# Mutating an antibody against Ig-like protein group 2

The surface this antibody Fv covers is a patch of strands and adjoining loops on Ig-like protein group 2 from Mucilaginibacter yixingensis. It presents a tryptophan, lysines, acidic residues and several small side chains. All structures and outcomes here are computed predictions, and none has been checked by experiment.

Target sequence: MKVKRIYGILFLILMIGAFSCQKADLQSVLQSISFNDQTLNLKVGDTQTLKPVFTPDSFSTLPVVWSTGDESVVTVSQTGIIYATSPGTTWVSVKDKNSATKGKLVIVVTN

Starting binder: VH: QVQLQESGPGLVKPSETLSLTCSISGVSVDDGGQSWIRQSPGKGLEWIGYIINSGYTDYNPSLKSRLTISVDTSKNQFSLKITSVTAADTAVYYCASQEENTNNAFVYWGQGTPVTVSS VL: EIVLTQSPATLSVSPGGRASLSCRASQSVSGSLSWYQQKPGQAPRLVIYGASRRATDISPRFSGSRSGTDFNLTISRMQSGDFAVYFCQQTNLFPYTFGQGTKLEIK

The two are predicted to dock like this:
């Protein structure tokens, strides 16, 4: 029983240490920016504030840069407010200002 | 320096699967949308399909039933599969990437890879 | 599907001359129209996007314009490197489509 108890304690310490190390690494690094849906359907003239999901959510106040694939279809402000300009399909992206991590949302605009 | 490079077999037998990979350097595969485009003397330039890092895909209706495009972010690559190929699939195949604020234009292109479907 | 019709099919221009290439869309593309240059054995190269915006490192001798669904590419003071095939493309709606090309050749 001494050996099994020692292995149990060592296993628990290793699992706690490994879990804590893994958790700390995941919490200290922005892993992704995403949106709950893959597409957003708008009518011309619609306006909407986009709400990206940061993983982990502790990064939700990071400075970001917003852009569009096609400004003739959808424009986006640096606060994430989109305006549907013309019919068409494009994407809007949100990027962490200080890394390559970004998320994208496809926007479909109809009359 | 952004570079795209197509790779895969240049000869494919009829009824088999055409499979190509695009390797990207200088930008992330997660930057903009990624497309496959082919060119043949009979049909000119033809857009095949599109993928974006959200997982959204769109395929040319003429190919949709035989077509798969996928992305491997860890390798900075995206791929094309066309099943049940015929001689009509003989073409030069390009991968191409979009940039932000370019009206969805294709800013970066691979050099192209010829694929022949023949017995 | 949006059809892009280019004209003429072939255009002959003397070096130093001016070329005007036409692309007509079968329906509105909002302005999401690009022009590509392709030389033999090479991939297409983006020249104009957004109907009228020059791509990076493209000479100001190239200009694009739009009137409704009619689009034009103009090349002034033609140089030897400008003789190529030119394609228009719409990227407003899936499926994306290309015009059939205009071959710009030396007169």
């Amino acid at each position: 029983m001494k050996v099994k108890r020692i292995y149990g304690i060592l296993f628990l310490i290793l699992m706690i240490g490994a879990f804590s190390c893994q958790k700390a690494d995941l919490q200290s690094v922005l892993q992704s920016i995403s949106f709950n849906d893959q597409t957003l359907n708008l009518k011309v003239g619609d306006t909407q504030t986009l709400k990206p999901v940061f993983t982990p959510d502790s990064f939700s106040t990071l400075p970001v840069v917003w852009s569009t694939g096609d400004e003739s279809v959808v424009t986006v402000s640096q606060t994430g407010i989109i305006y549907a300009t013309s019919p068409g399909t494009t994407w809007v992206s949100v990027k962490d200002k200080n890394s390559a991590t970004k998320g994208k949302l496809v926007i479909v605009v109809t009359n | 320096q952004v570079q795209l490079q197509e790779s895969g077999p240049g000869l494919v037998k009829p009824s088999e699967t055409l499979s190509l990979t695009c390797s990207i350097s200088g930008v992330s595969v997660d930057d903009g949308g990624q497309s496959w485009i082919r060119q043949s003397p009979g049909k000119g330039l033809e857009w095949i399909g599109y993928i974006i890092n959200s997982g959204y895909t769109d395929y040319n209706p003429s190919l949709k039933s035989r077509l798969t495009i996928s992305v491997d972010t860890s390798k900075n690559q995206f791929s094309l599969k066309i099943t049940s190929v015929t001689a009509a699939d003989t073409a030069v195949y390009y991968c191409a990437s979009q940039e932000e604020n370019t009206n969805n234009a294709f800013v970066y292109w691979g050099q192209g890879t010829p694929v022949t479907v023949s017995s | 599907e949006i059809v892009l019709t280019q004209s003429p099919a072939t255009l002959s221009v003397s070096p130093g001359g001016r070329a005007s290439l036409s692309c007509r869309a079968s329906q509105s593309v909002s302005g999401s129209l690009s022009w590509y240059q392709q030389k033999p054995g090479q991939a297409p190269r983006l020249v104009i996007y957004g109907a009228s915006r020059r791509a990076t490192d493209i000479s100001p001798r190239f200009s694009g314009s739009r009137s409704g669904t009619d689009f034009n590419l103009t090349i002034s003071r033609m140089q030897s490197g400008d003789f190529a095939v030119y394609f228009c493309q719409q990227t407003n709606l899936f499926p994306y489509t290309f015009g059939q090309g205009t071959k710009l050749e030396i007169k």

H: and L: mark the binder's heavy and light chains, and unprefixed residues belong to the target. Numbering runs sequentially along each chain and follows no antibody scheme. Each trial mutates the incumbent, the best design so far, and is compared with it.

## Trial 1: isoleucine in place of H:Asn104

Q: Could isoleucine at this CDR-H3 position weaken the predicted interaction?

A: Yes, it likely weakens it greatly. The asparagine pairs backbone to backbone with Gly69, rests against Asp70, and hydrogen-bonds to Thr90 and the Thr89 backbone. With isoleucine, no reliable complex emerges. A branched hydrocarbon presumably cannot satisfy this polar site.

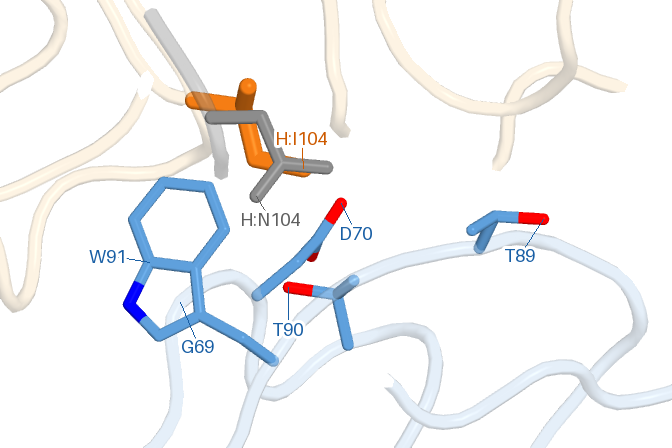
Isoleucine in place of H:Asn104 near Gly69, Asp70, Thr89 and Thr90, with the old side chain gray, the new one orange and target residues blue. Here and below, any dashes link polar atoms that lie close in one sampled model; the text goes by what most predictions agree on, which may be fewer bonds.

## Trial 2: aspartate in place of L:Leu93

Q: How does the L:Asp93 variant compare with the incumbent in predicted affinity?

A: It falls short. In CDR-L3, leucine lies against Gly88, whereas aspartate only grazes Gly88 and Thr89. H:Ile52 gains contact with Val106, but losing the leucine's nonpolar packing probably matters more.

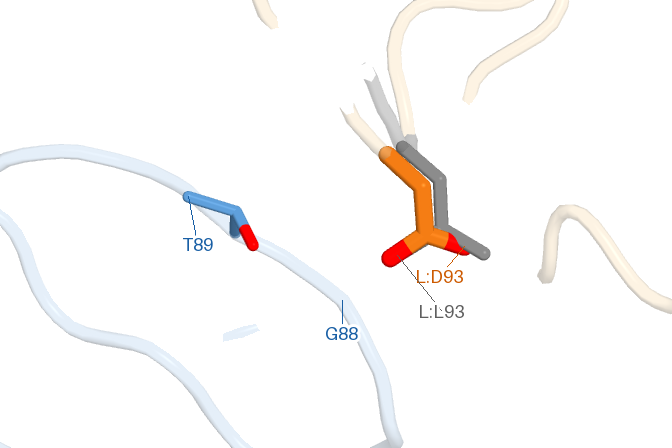
Aspartate in place of L:Leu93, beside Gly88 and Thr89.

## Trial 3: glutamine in place of H:Asp31 and lysine in place of H:Asn103

Q: Are these two mutations worth making?

A: Probably not; binding is predicted to fall sharply. H:Asp31 in CDR-H1 forms a salt bridge with Lys102, while H:Asn103 in CDR-H3 hydrogen-bonds to Asp70 and the Gly69 backbone. The variant has no dependable placement on the target. Losing either the charge pair or the compact amide could be responsible.

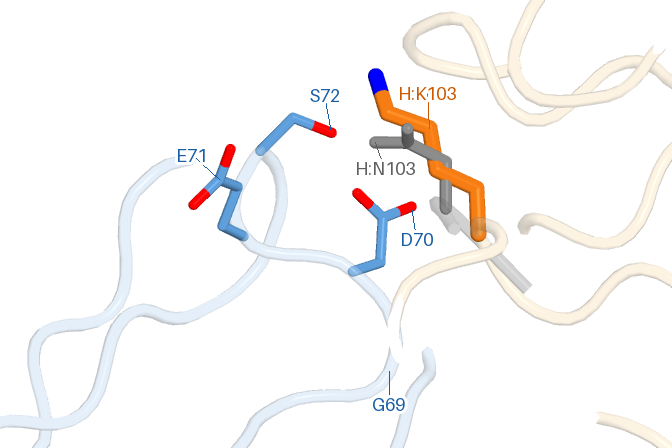
Lysine in place of H:Asn103, near Gly69, Asp70, Glu71 and Ser72.

## Trial 4: serine in place of H:Asp58

Q: Is the H:Ser58 variant's predicted binding stronger or weaker?

A: Stronger, and it becomes the incumbent. Neither residue at this CDR-H2 position touches the target consistently, so contacts do not explain the gain. Removing a negative charge may help indirectly.

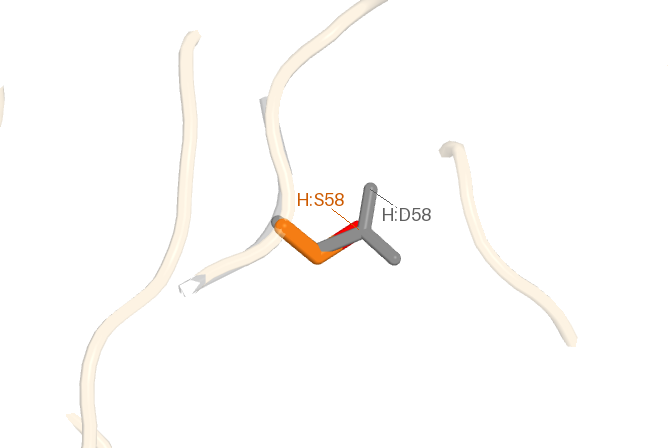
Serine in place of H:Asp58, with no target residue close enough to draw.

## Trial 5: glutamine in place of L:Asn92

Q: Is my colleague right to expect poorer binding from the L:Gln92 variant?

A: No, it is predicted to bind more strongly, and the mutation is kept. Both amides hydrogen-bond from CDR-L3 to the Pro87 backbone, although glutamine gives up a backbone pairing with Thr89.

Elsewhere, H:Asp31 gains a salt bridge to Lys104, H:Asn53 meets Val106 and H:Tyr56 meets Thr89. H:Ile52 leaves Lys104, and hydrogen bonds from H:Gln98 to Trp91 and H:Glu100 to Ser67 disappear. The longer side chain may let the whole Fv settle differently, though no single contact explains the gain.

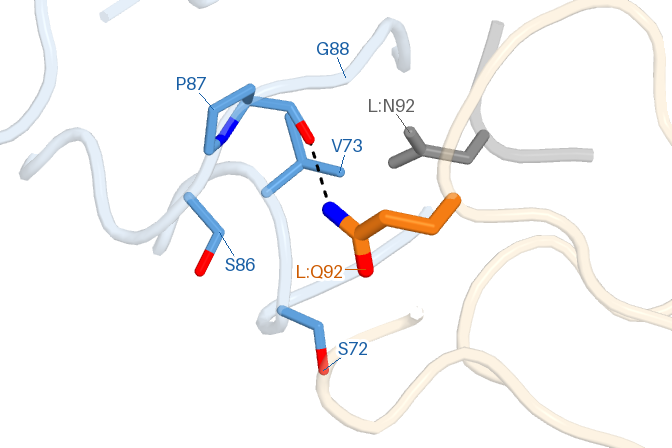
Glutamine in place of L:Asn92, near Ser72, Ser86, Pro87 and Gly88.

## Trial 6: aspartate in place of H:Gly55 and phenylalanine in place of H:Tyr56

Q: Could this CDR-H2 pair weaken the predicted interaction?

A: Unlikely; it should strengthen it, and both mutations join the incumbent. Glycine makes no lasting contact, and aspartate merely brushes Gln38. Phenylalanine covers Thr89, Val106 and Val108 just as tyrosine does, so this largely nonpolar patch seems not to need the hydroxyl. Lys104 loses its salt bridge with H:Asp31 and its packing with H:Asn53. The contacts offer no clear cause, and neither mutation can be credited alone.

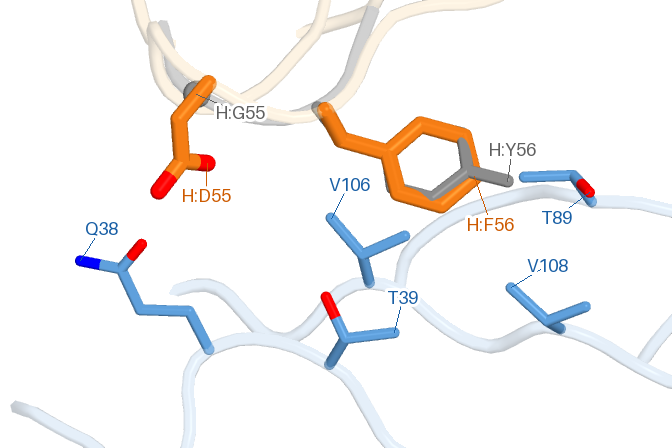
Aspartate in place of H:Gly55 and phenylalanine in place of H:Tyr56, near Gln38, Thr89, Val106 and Val108.

## Trial 7: glycine in place of H:Thr102 and aspartate in place of L:Ser30

Q: How does this double mutant's predicted affinity compare with the incumbent's?

A: It falls far short. At H:102 in CDR-H3, both residues touch the target only lightly, around Gly69. In CDR-L1, serine skims Ser72 and Ser86, while aspartate hydrogen-bonds to Ser86. New backbone hydrogen bonds reach Lys104 and Trp91, but H:Glu100 stops packing against Ser67 and Trp91, and H:Asn53 shifts from Val106 to Lys104. Glycine may loosen CDR-H3, or the added charge may sit badly near the target's acidic loop.

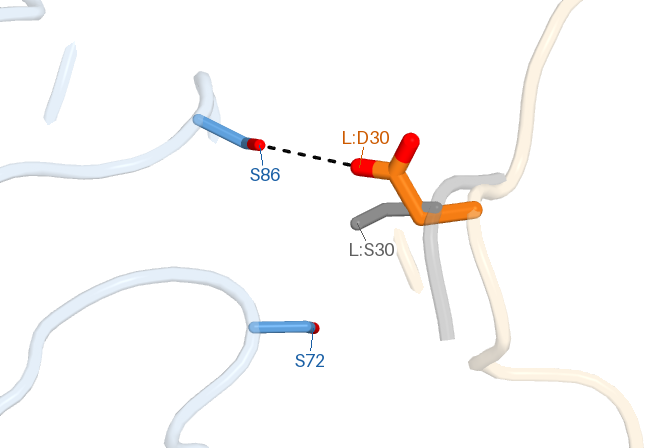
Aspartate in place of L:Ser30, beside Ser72 and Ser86.

## Trial 8: serine in place of L:Leu93

Q: Is serine worth having here?

A: Probably not; binding is predicted to fall. The incumbent's leucine now rests on Pro87, and serine makes no stable contact, although L:Gln92 gains a hydrogen bond to Ser86. Since aspartate also loses ground here, nonpolar bulk appears useful against this loop.

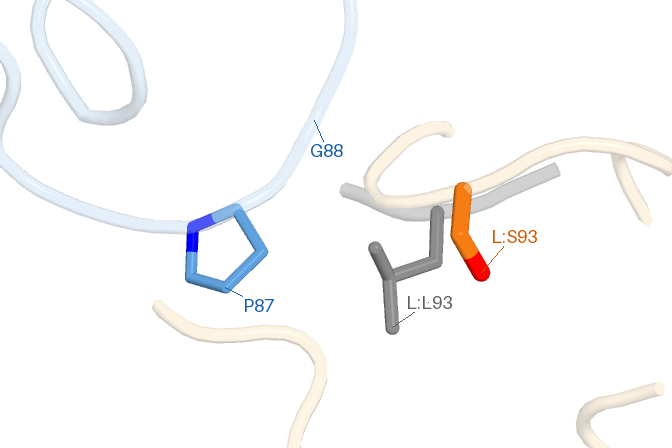
Serine in place of L:Leu93, beside Pro87 and Gly88.

## Trial 9: histidine in place of H:Glu100

Q: Is the H:His100 variant's predicted binding stronger or weaker?

A: Much weaker. From CDR-H3, glutamate packs against Ser67 and Trp91, hydrogen-bonds to Ser93 and forms a salt bridge with Lys102. Histidine keeps the packing and the Ser93 bond and adds a bond to Trp91, but loses the salt bridge. New contacts elsewhere with Asp70, Ser72 and Ser86 do not compensate, which suggests that the negative charge matters.

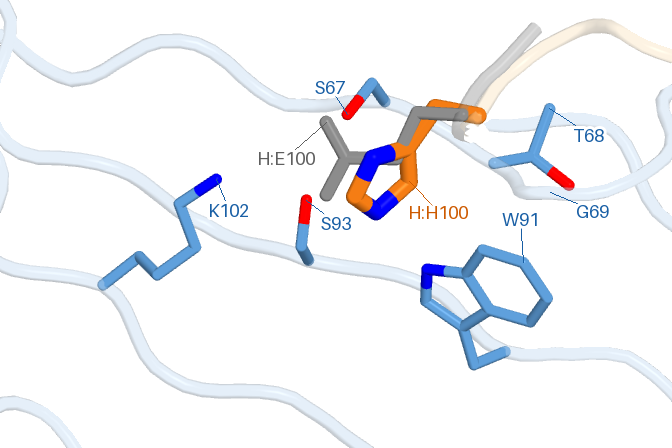
Histidine in place of H:Glu100, among Ser67, Trp91, Ser93 and Lys102.

## Trial 10: aspartate in place of H:Glu100

Q: My colleague expects the H:Asp100 variant to bind more poorly. Do the predictions agree?

A: No, predicted binding is comparable, and the incumbent keeps glutamate. Aspartate retains the contacts with Ser67, Ser93 and Lys102, trading packing on Trp91 for a hydrogen bond to it. H:Ile52 also reaches Lys104. Set beside histidine, this suggests that charge counts for more than exact length.

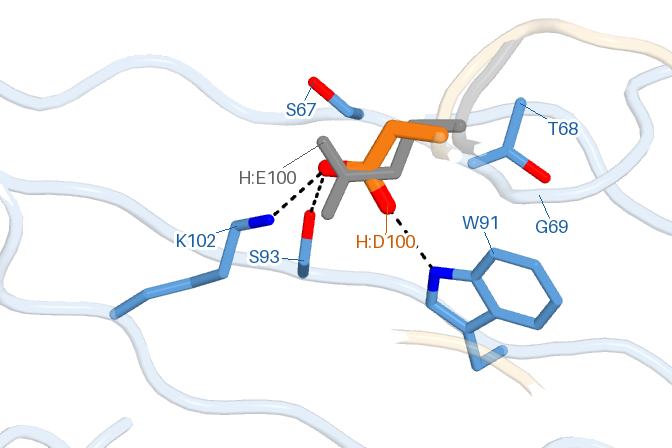
Aspartate in place of H:Glu100, among Ser67, Trp91, Ser93 and Lys102.

## Trial 11: leucine in place of H:Asn103

Q: Could leucine here weaken the predicted interaction?

A: Yes, likely by a wide margin. Both residues pair with the Gly69 backbone, but asparagine also hydrogen-bonds to Asp70 and Ser72, whereas leucine simply leans on Asp70 and Glu71. Covering acidic groups with hydrocarbon is probably costly, despite new polar contacts elsewhere with Lys104, Ser67 and Ser72.

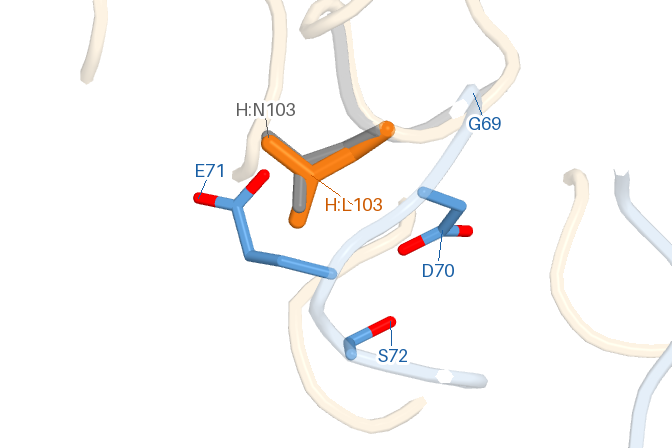
Leucine in place of H:Asn103, beside Gly69, Asp70, Glu71 and Ser72.

## Trial 12: phenylalanine in place of H:Gly32

Q: How does the H:Phe32 variant compare with the incumbent in predicted affinity?

A: It matches closely and is not adopted. This CDR-H1 glycine hardly reaches Trp91 and Lys104, while phenylalanine packs against Trp91. H:Asp31, H:Ile52 and H:Glu100 also gain contacts, with Lys102, Lys104 and Trp91 respectively. The ring evidently fits, but the added contacts bring no predicted benefit.

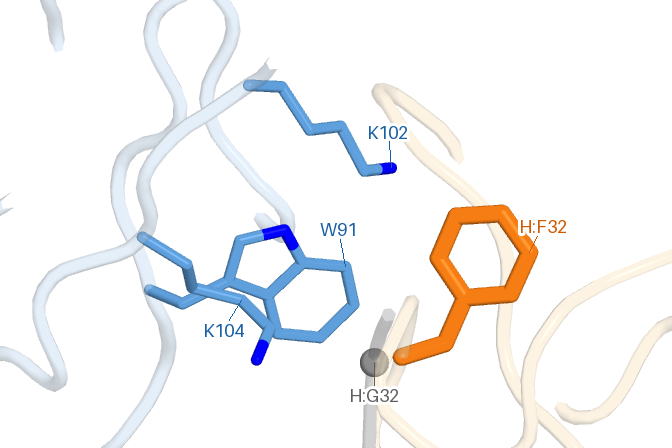
Phenylalanine in place of H:Gly32, near Trp91, Lys102 and Lys104.

## Trial 13: tryptophan in place of H:Glu99

Q: Is tryptophan at this CDR-H3 position worth it?

A: Probably not; binding is predicted to fall. Glutamate only grazes Gly69 and Trp91, and tryptophan adds just a faint touch on Lys102. H:Asn53 moves from Val106 to Lys104, and the H:Gly32 backbone bonds to that lysine. The cause is unclear, though added bulk or lost charge near the lysines could contribute.

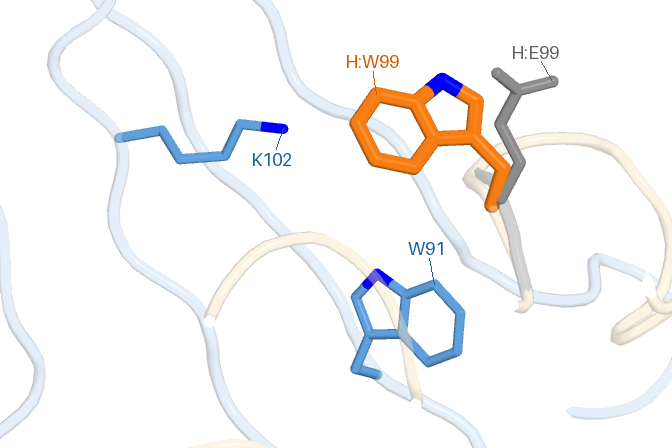
Tryptophan in place of H:Glu99, near Trp91 and Lys102.

## Trial 14: arginine in place of H:Tyr50 and isoleucine in place of L:Leu93

Q: Is this double mutant's predicted binding stronger or weaker?

A: Far weaker. In the incumbent, the CDR-H2 tyrosine lightly touches Trp91 and the leucine lies on Pro87. The variant yields no trustworthy complex. Arginine may bring an unpaired charge into the interface, or isoleucine's branching may fit poorly; this trial cannot separate the two.

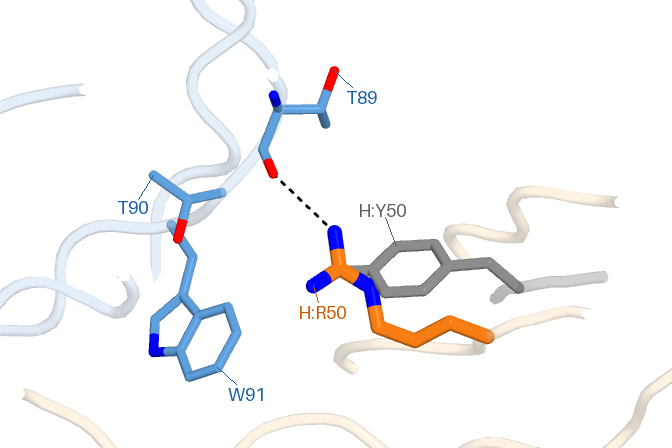
Arginine in place of H:Tyr50, near Thr89, Thr90 and Trp91.

## Trial 15: aspartate in place of H:Asn104

Q: Is it true, as my colleague expects, that the H:Asp104 variant binds more poorly?

A: Yes, predicted binding is far poorer, and no convincing bound arrangement is found. The asparagine still engages Gly69, Asp70, Thr89 and Thr90. Aspartate has nearly the same shape, but lacks the amide's hydrogen-bond donor and would put a negative charge beside Asp70. Together with isoleucine, it points to a need for a neutral side chain that donates hydrogen bonds.

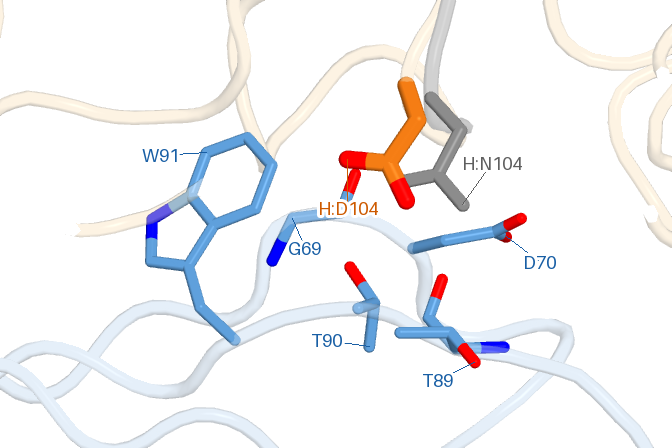
Aspartate in place of H:Asn104, laid onto the earlier design's pose near Gly69, Asp70, Thr89 and Thr90.

## What the target wants from a binder

The best design comes from trial 6 and carries H:Asp55, H:Phe56, H:Ser58 and L:Gln92. Its interface is modelled with confidence, and it is predicted to bind far better than the start.

Final binder: VH: QVQLQESGPGLVKPSETLSLTCSISGVSVDDGGQSWIRQSPGKGLEWIGYIINSDFTSYNPSLKSRLTISVDTSKNQFSLKITSVTAADTAVYYCASQEENTNNAFVYWGQGTPVTVSS VL: EIVLTQSPATLSVSPGGRASLSCRASQSVSGSLSWYQQKPGQAPRLVIYGASRRATDISPRFSGSRSGTDFNLTISRMQSGDFAVYFCQQTQLFPYTFGQGTKLEIK

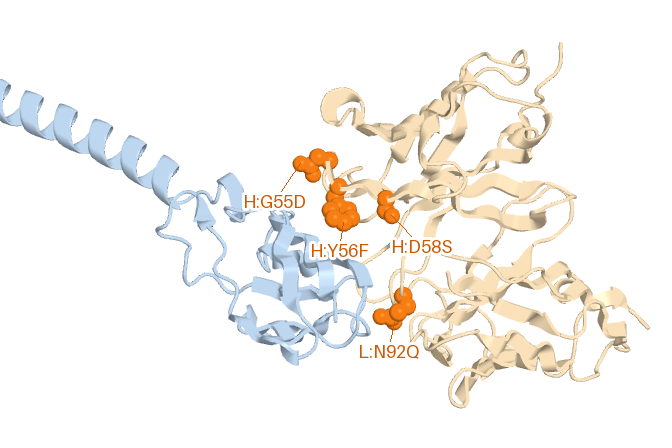
The whole final complex, with the target pale blue, the binder pale orange and side chains that differ from the start as orange spheres.

The predictions favor a polar CDR-H3 that pairs with the backbone of Thr68 and Gly69. Asparagines at H:103 and H:104 supply hydrogen bonds around Asp70, Ser72, Thr89 and Thr90, while either acidic residue at H:100 pairs with Lys102.

Around this center, they favor leucine at L:93 against Pro87, glutamine at L:92 reaching the Ser72 and Pro87 backbones, and serine over aspartate at H:58. An aromatic ring at H:56 covers Thr89, Val106 and Val108. H:Ile52 and H:Gln98 on Trp91, L:Phe94 on Thr89 and the salt bridge from L:Arg53 to Glu71 also contribute contacts, but remain untested.

The predictions argue against hydrocarbon side chains at H:103 or H:104, an acid at H:104, loss of the acid at H:100, and small polar residues at L:93. Extra aromatic bulk near Trp91 brings no predicted gain at H:32 and a predicted loss at H:99.